Changes to a minibinder against a Clostridium phosphatase domain

The target is a phosphotyrosine protein phosphatase I domain-containing protein from Clostridium.

Target sequence: MKVLFVCTGNTCRSPIAEAVFNSLNTDDNITSNSARISIIPGSKISKESAELIYKGLKLDLKNKKAKQIENELLEELYLVLAMTKYVRDHLIKYYKNKIFILSEYVGVGDKIKAPYGGTVSVYKNTYNQIRESVSLLLSKIKKD

Starting binder: GLDRPIAIAEKYGVDPDDVIDIFQEIIDVARDGKVPPKEILRGAREAFKLLNGDPNFLAELMAVAEQVVKDVVEANQ

Predicted starting complex, target first:
Amino acid sequence: MKVLFVCTGNTCRSPIAEAVFNSLNTDDNITSNSARISIIPGSKISKESAELIYKGLKLDLKNKKAKQIENELLEELYLVLAMTKYVRDHLIKYYKNKIFILSEYVGVGDKIKAPYGGTVSVYKNTYNQIRESVSLLLSKIKKD
Amino acid sequence: GLDRPIAIAEKYGVDPDDVIDIFQEIIDVARDGKVPPKEILRGAREAFKLLNGDPNFLAELMAVAEQVVKDVVEANQ
């Protein structure tokens, strides 16, 4: 099974979700990736997100480039987890994958907010929300 | 920060988090200094068009994006 986390930009929420998922997952038959729908050239993981991943997971992703979604869906059927309704609604027009909003799929009430412009504590709160949702996701996937 | 982009997103019924994601890309790419400002802004224009096709939405966000890129470039100097 492969899981794809998708934001508009693939610089904050989706690369954190990918890193946390792959760090928490113990099933060699399940992996995750992340991608974006934006086309801004030169986009990569935000400095703040890379620092949180390093502190929480001891992974150095400071040079991780943002990935285009069409490059990730060419050869495989992913379970696709969008961070927003817009991203889910956009993707269902073009792809036959199972596509859900992450927070709805795992049954949490609050969506995961974009942390930009906030303090370190706002970014940490976003990281913690993602960790909670990914933990619920792993439990849901492994029960099936 | 991003009070104006958030207000513009809300005005046009767009989820502010999708606009914030694009502005994070704009700021990070401008801060990195490896992509010419015109190319950043061209990409930003196309990304905003994905969110909402209203020309007024695009014009309002592009005015903010142009100022943000200018400010980041000046801060790097």
């Amino acid at each position: 099974m492969k899981v794809l986390f998708v934001c508009t930009g693939n610089t904050c929420r989706s690369p954190i979700a990918e890193a946390v998922f792959n760090s928490l997952n113990t099933d060699d038959n399940i992996t995750s990736n992340s991608a974006r729908i934006s086309i801004i050239p030169g986009s990569k993981i935000s400095k703040e997100s890379a620092e949180l991943i390093y502190k929480g997971l001891k992974l150095d992703l400071k040079n991780k480039k943002a990935k285009q979604i069409e490059n990730e869906l060419l050869e495989e059927l992913y379970l696709v987890l969008a961070m927003t309704k817009y991203v889910r609604d956009h993707l269902i027009k073009y792809y036959k994958n199972k596509i859900f909003i992450l927070s709805e799929y795992v049954g949490v009430g609050d969506k995961i907010k974009a942390p930009y412009g906030g303090t370190v504590s706002v970014y940490k709160n976003t990281y913690n929300q993602i960790r909670e949702s990914v933990s619920l996701l792993l439990s849901k996937i492994k029960k099936d | 920060g991003l009070d104006r982009p958030i207000a513009i997103a809300e005005k046009y019924g767009v989820d502010p988090d999708d606009v914030i994601d694009i502005f994070q890309e704009i700021i990070d790419v401008a801060r990195d200094g490896k992509v010419p400002p015109k190319e950043i802004l061209r990409g930003a224009r196309e990304a905003f068009k994905l969110l909402n096709g209203d020309p007024n939405f695009l014009a309002e966000l592009m005015a903010v994006a142009e100022q943000v890129v200018k400010d980041v470039v000046e801060a790097n100097q």

Every structure and every effect on binding described here was computed, not measured.

Trial 1. Due to D15Y and D17E, the predicted interaction was undermined relative to the starting design. The binder's Asp15 and Asp17 had both formed salt bridges with target Lys111. Tyr15 instead lay against target Lys85, while Glu17 only rested on target Ala114. Leaving neither position with a polar contact may have been the cost.

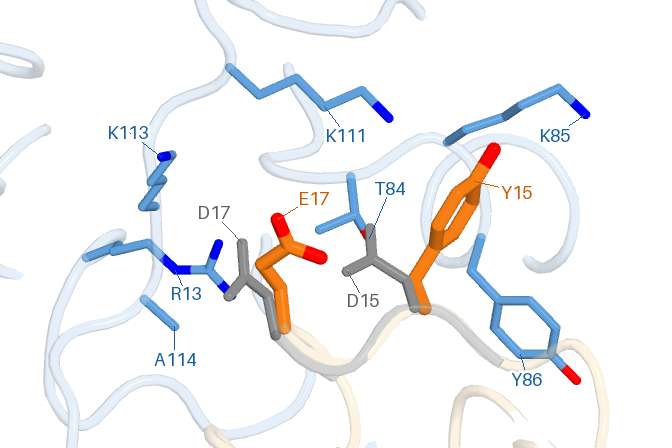
D15Y and D17E near target Lys85, Lys111 and Ala114, with old side chains gray, new ones orange and target residues blue. In every panel, a dashed line is a polar contact in that particular model; some don't hold up in repeat predictions, and the text doesn't count them.

Trial 2. The call for D17K and D18H: predicted binding was far down. The original aspartates had paired with target Lys111 and hydrogen-bonded to target Thr8 and Thr84, respectively. The variant could not be placed reliably, so repulsion between the new lysine and target Lys111 is only a guess.

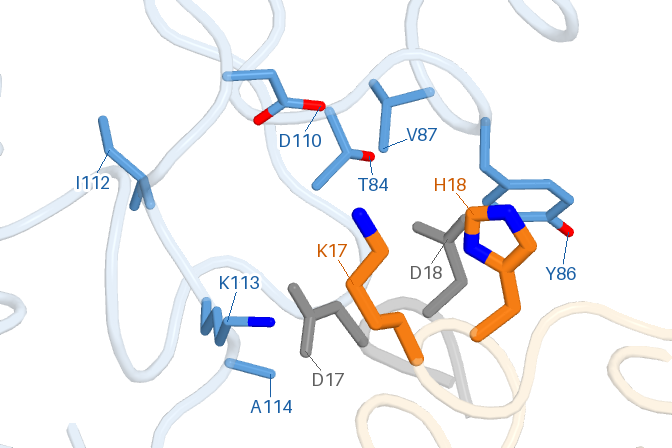
D17K and D18H with target Thr84, Tyr86, Lys113 and Ala114.

Trial 3. After E25S and E46H, the binder was expected to bind far more loosely. Binder Glu25 had made a salt bridge with target Arg36 and hydrogen bonds with target Ser38 and Ser43, whereas the short serine only grazed the site. Binder His46 kept the contact with target Ile39, making the loss of Glu25 the likelier cause.

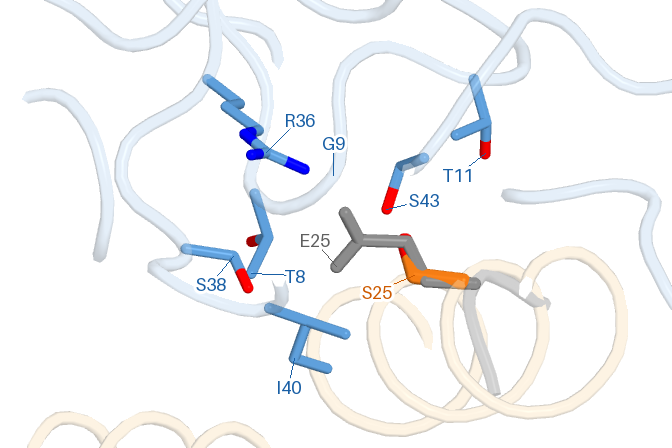
E25S with target Arg36, Ser38 and Ser43.

Trial 4. The outcome of L2M and I26V was a modelled complex of about the same stability. Binder Leu2 had leaned on target Tyr116, which methionine only brushed, and position 26 hardly reached target Ile40 with either side chain. Neither contact seemed to matter much, and the changes were not kept.

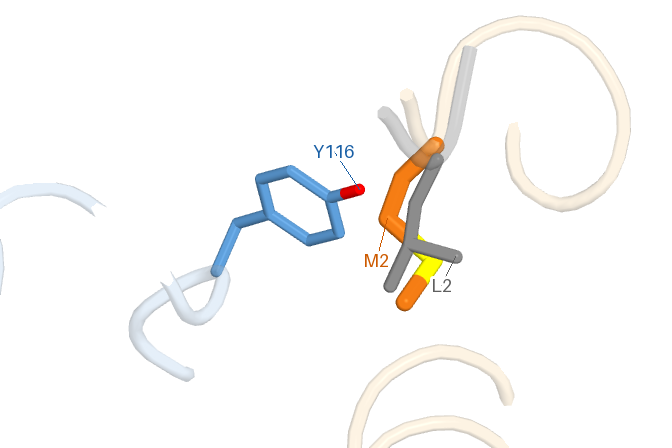
L2M beside target Tyr116.

Trial 5. If tested, D21N with D28E was predicted to come out far behind the working design. Binder Asp21 had paired with target Arg13 and hydrogen-bonded to the backbone of target Thr8, while binder Asp28 sat near the like-charged target Glu48. No dependable model emerged, but the pair plausibly removed a useful charge while keeping an unhelpful one.

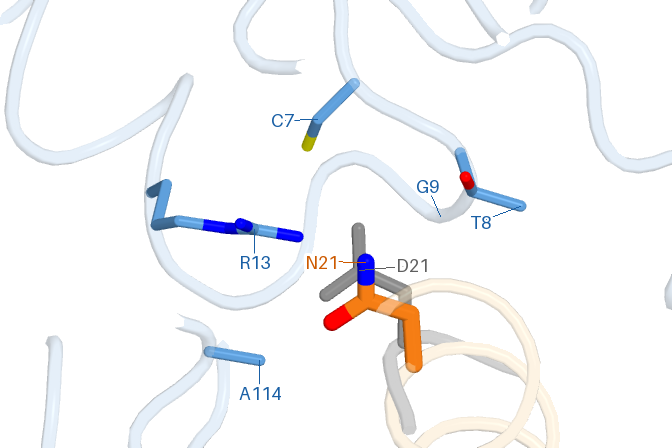
D21N with target Thr8, Gly9 and Arg13.

Trial 6. Due to E46R and A47V, the computed interaction was reinforced, and both entered the working design. These positions in the binder's third helix still touched target Ile39 and Ser38, respectively, and binder Asp21 and Glu25 even gave up some packing. Valine may have filled the space beside target Ser38 better than alanine, but the contacts did not explain the gain.

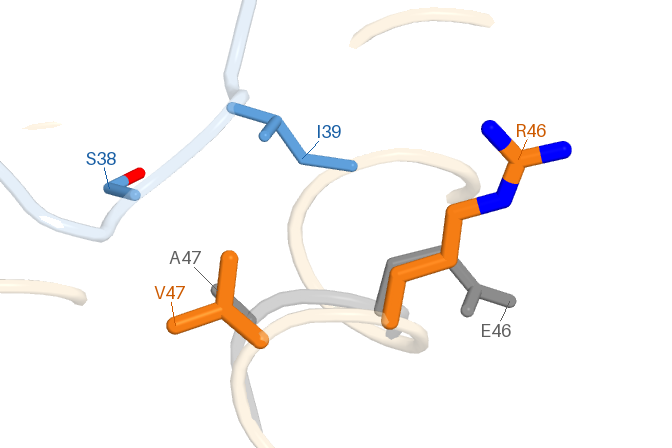
E46R and A47V against target Ser38 and Ile39.

Trial 7. For D18M and I26F, the call was that predicted binding fell sharply. Binder Met18 lay against target Thr8, Tyr86 and Val87 but lacked the aspartate's hydrogen bonds to Thr8 and Thr84. Binder Phe26 made fuller contact with target Ile40. Added hydrophobic packing apparently could not replace the polar contacts, although the ring's bulk may also have hurt.

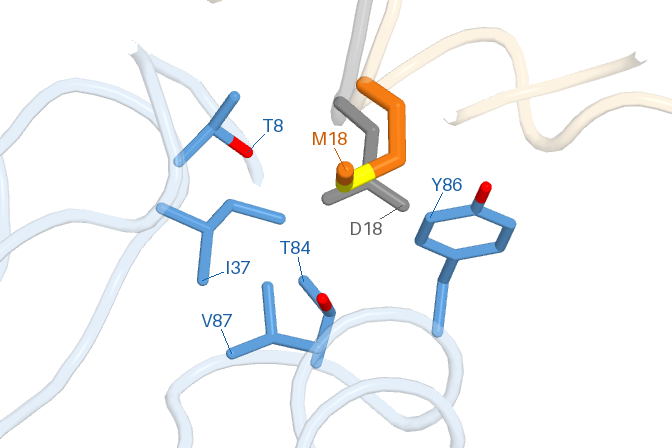
D18M with target Thr8, Thr84, Tyr86 and Val87.

Trial 8. After D17L and I26V, much looser binding was expected. Binder Asp17 had formed salt bridges with target Arg13 and Lys111 and a hydrogen bond to the backbone of target Ala114. Leucine merely rested against target Arg13 and Ile112. Since I26V had been tolerated in trial 4, a nonpolar side chain in this polar spot was the probable problem.

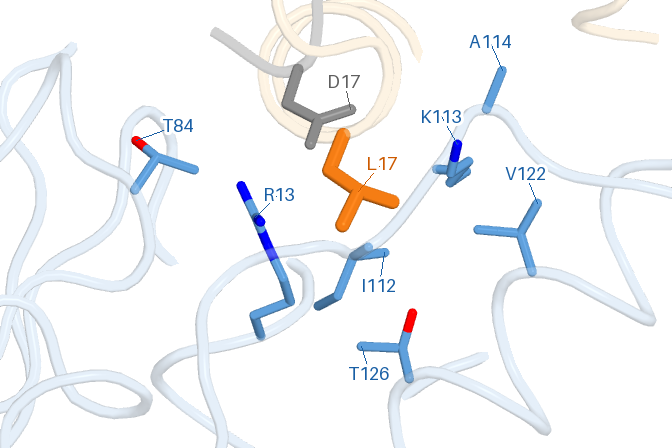
D17L with target Arg13, Ile112 and Ala114.

Trial 9. The outcome of D17H and D18N was a strongly destabilized complex in the prediction. The pair removed neighboring carboxylates that had engaged target Arg13, Lys111 and Thr84. With no trustworthy placement of the binder, it was unclear what either replacement did.

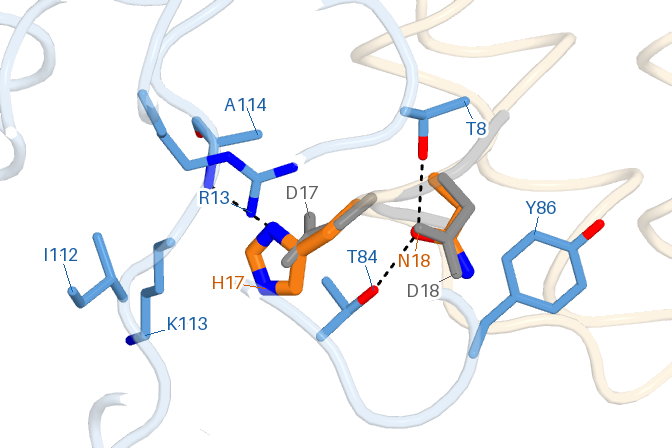
D17H and D18N with target Thr8, Arg13 and Thr84.

Trial 10. In a test, L2I with D21H would be expected to trail the working design by a wide margin. Binder Leu2 had touched target Tyr116, and binder Asp21 had engaged target Thr8 and Arg13. The new arrangement was uncertain, but a bulkier, mostly neutral histidine would be a poor substitute for a carboxylate facing arginine.

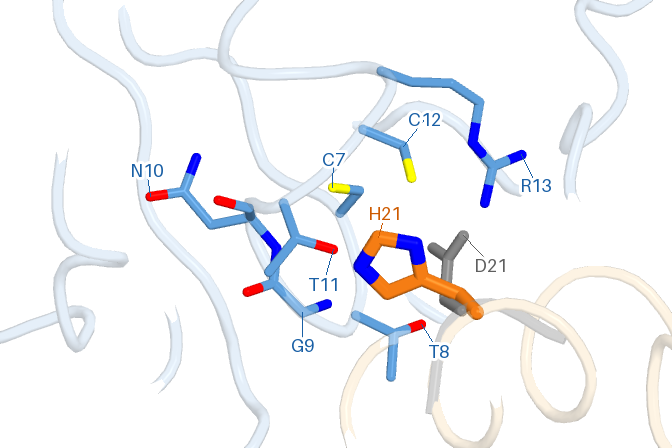
D21H beside the target stretch from Cys7 to Arg13.

Trial 11. With D17Q and I26V, the predicted interaction was essentially undisturbed, and the working design stayed as it was. Binder Gln17 gave up the salt bridges but hydrogen-bonded to target Arg13 and the Ala114 backbone, while binder Val26 still skimmed target Ile40. This variant differed from trial 8 only in having glutamine for leucine, suggesting that position 17 needed suitable hydrogen bonds more than charge.

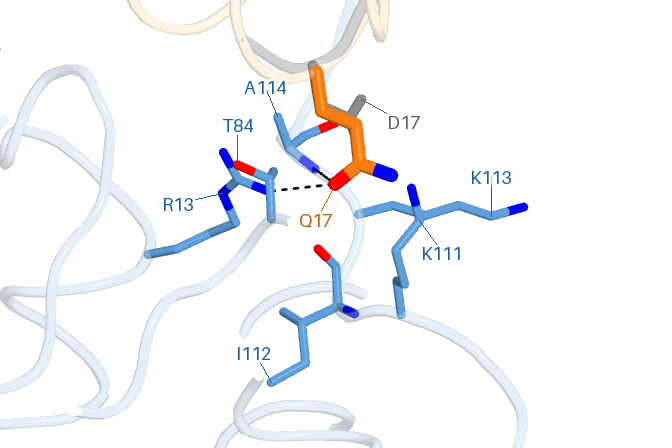
D17Q with target Arg13, Lys111 and Ala114.

Trial 12. The call for I20F and E39D: predicted binding was up, and both were carried forward. Binder Phe20 kept isoleucine's contacts with target Ala114 and Tyr116 and also reached target Pro115. Binder position 39 remained at the fringe of target Pro41. The broad aromatic ring, well suited to lying against proline and tyrosine, was the likelier contributor, though it was never tried alone.

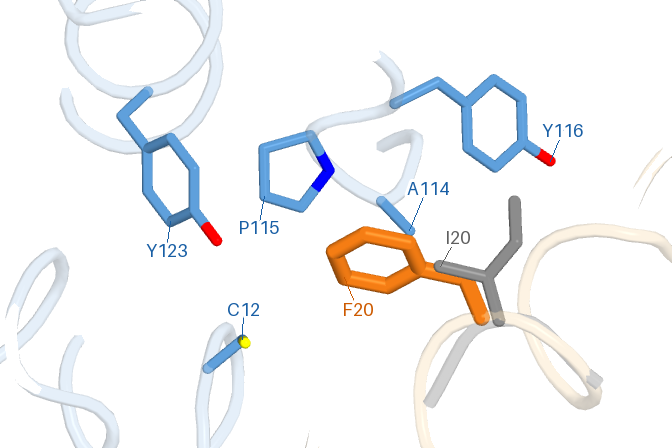
I20F with target Ala114, Pro115 and Tyr116.

Trial 13. After I6N and E25R, the binder was predicted to hold on far more loosely. Binder Ile6 had rested on target Tyr116, and binder Glu25 had paired with target Arg36. The model was too uncertain to read new contacts from, but putting a positive charge opposite that arginine probably hurt.

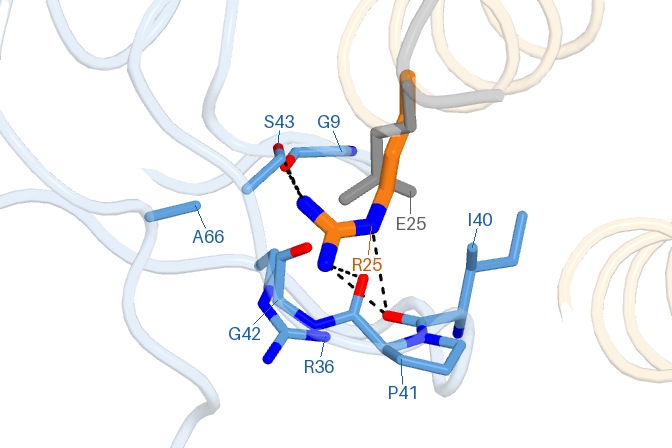
E25R with target Arg36, Ile40 and Ser43.

Trial 14. The outcome of D39E and V47L was a large loss of computed stability. Binder Glu39 restored the original residue and stayed marginal to target Pro41. Binder Leu47 spread beyond valine's contact with target Ser38 onto Ile39 and Ile40, while binder Val29 lost touch with target Gly42. Leucine may have been too large, nudging the binder away from this loop.

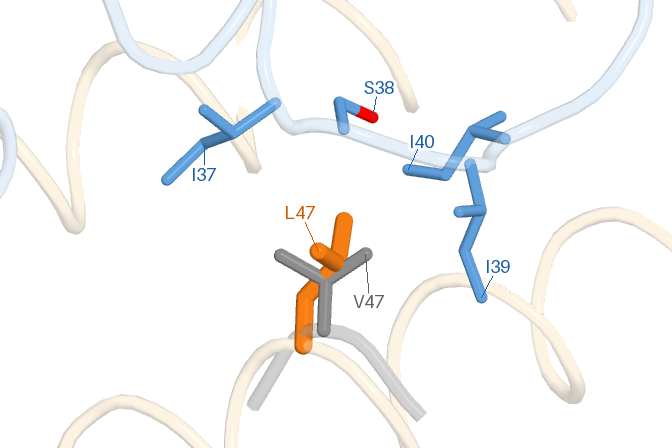
V47L with target Ser38, Ile39 and Ile40.

Trial 15. If tested, D21N with L51Y was expected to finish far behind the working design. Binder Asn21 hydrogen-bonded to the backbone of target Thr8 and Gly9 but lost the salt bridge to target Arg13. Binder Tyr51 kept leucine's contact with target Tyr86 and added a hydrogen bond to Thr8. As in trials 5 and 10, the missing charge was a likely cause, though always accompanied by another change.

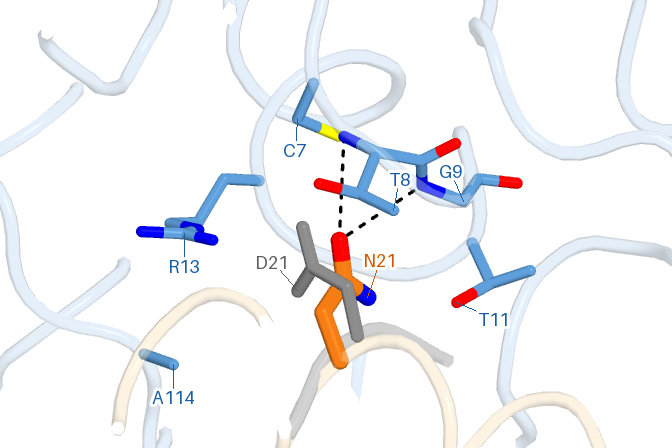
D21N with target Thr8, Gly9, Thr11 and Arg13.

Trial 16. Due to D18E and D28T, the modelled interaction was strengthened, and both joined the working design. Binder Glu18 kept the hydrogen bond to target Thr84 and added one to Thr8. Binder Thr28 lay against target Lys44 and Ser46 and removed a negative charge near target Glu48, which now engaged binder Gln24 and Arg31. Longer reach, relief of repulsion or both could account for the gain.

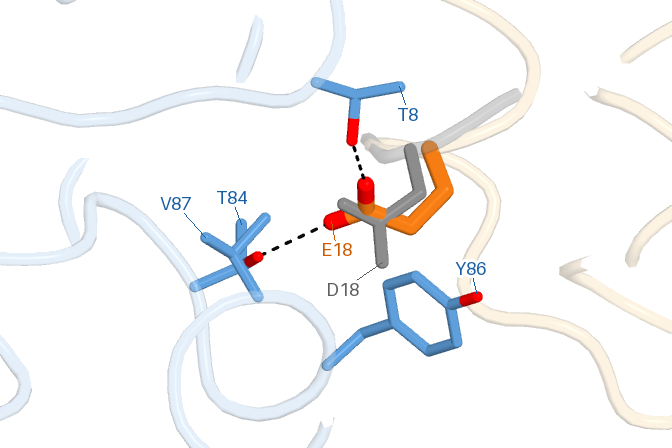
D18E with target Thr8, Thr84 and Tyr86.

Trial 17. The call for D17Q and V35S: predicted binding was about flat, and neither was kept. Binder Gln17 again lacked the aspartate's salt bridges, this time hydrogen-bonding to the backbone of target Lys113. Binder Ser35 traded valine's packing against target Pro41 for a hydrogen bond to its backbone. Binder Asp15 also let go of target Lys111, suggesting that pairing with this lysine was dispensable.

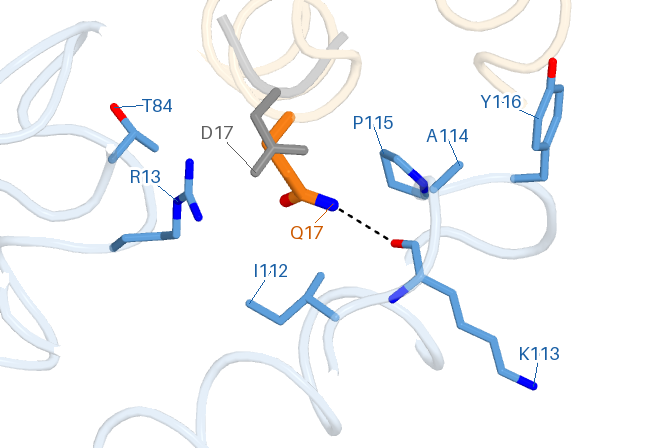
D17Q with target Ile112, Lys113 and Pro115.

The best design was the one from trial 16. It carried D18E, I20F, D28T, E39D, E46R and A47V, and was predicted to bind far better than the start.

Final binder: GLDRPIAIAEKYGVDPDEVFDIFQEIITVARDGKVPPKDILRGARRVFKLLNGDPNFLAELMAVAEQVVKDVVEANQ

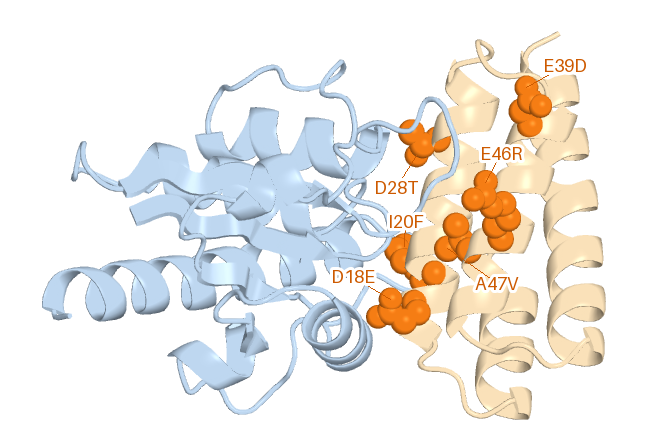
The final complex, with the target pale blue, the binder pale orange and side chains that differ from the start as orange spheres.

Against this target, the predictions favor a binder whose second helix presents precisely placed acids: Asp21 facing target Arg13, Glu25 facing target Arg36, Ser38 and Ser43, and Glu18 reaching target Thr8 and Thr84. Every variant that lost the acid at one of these binder positions fared far worse, though each carried a second change. Binder position 17 appears to need hydrogen bonds to the target backbone around Ala114, which aspartate or glutamine could supply.

Around that core, the favored design has an aromatic ring at binder position 20 against target Pro115 and Tyr116, a neutral threonine at binder position 28 near target Glu48, and Arg46 with a compact Val47 along target Ser38 and Ile39. These gains came from paired changes, so individual credit is uncertain. The predictions argue against charge reversals in the acidic core, hydrophobic replacements at binder positions 17 and 18, and probably an acid at 28 or anything bulkier than valine at 47.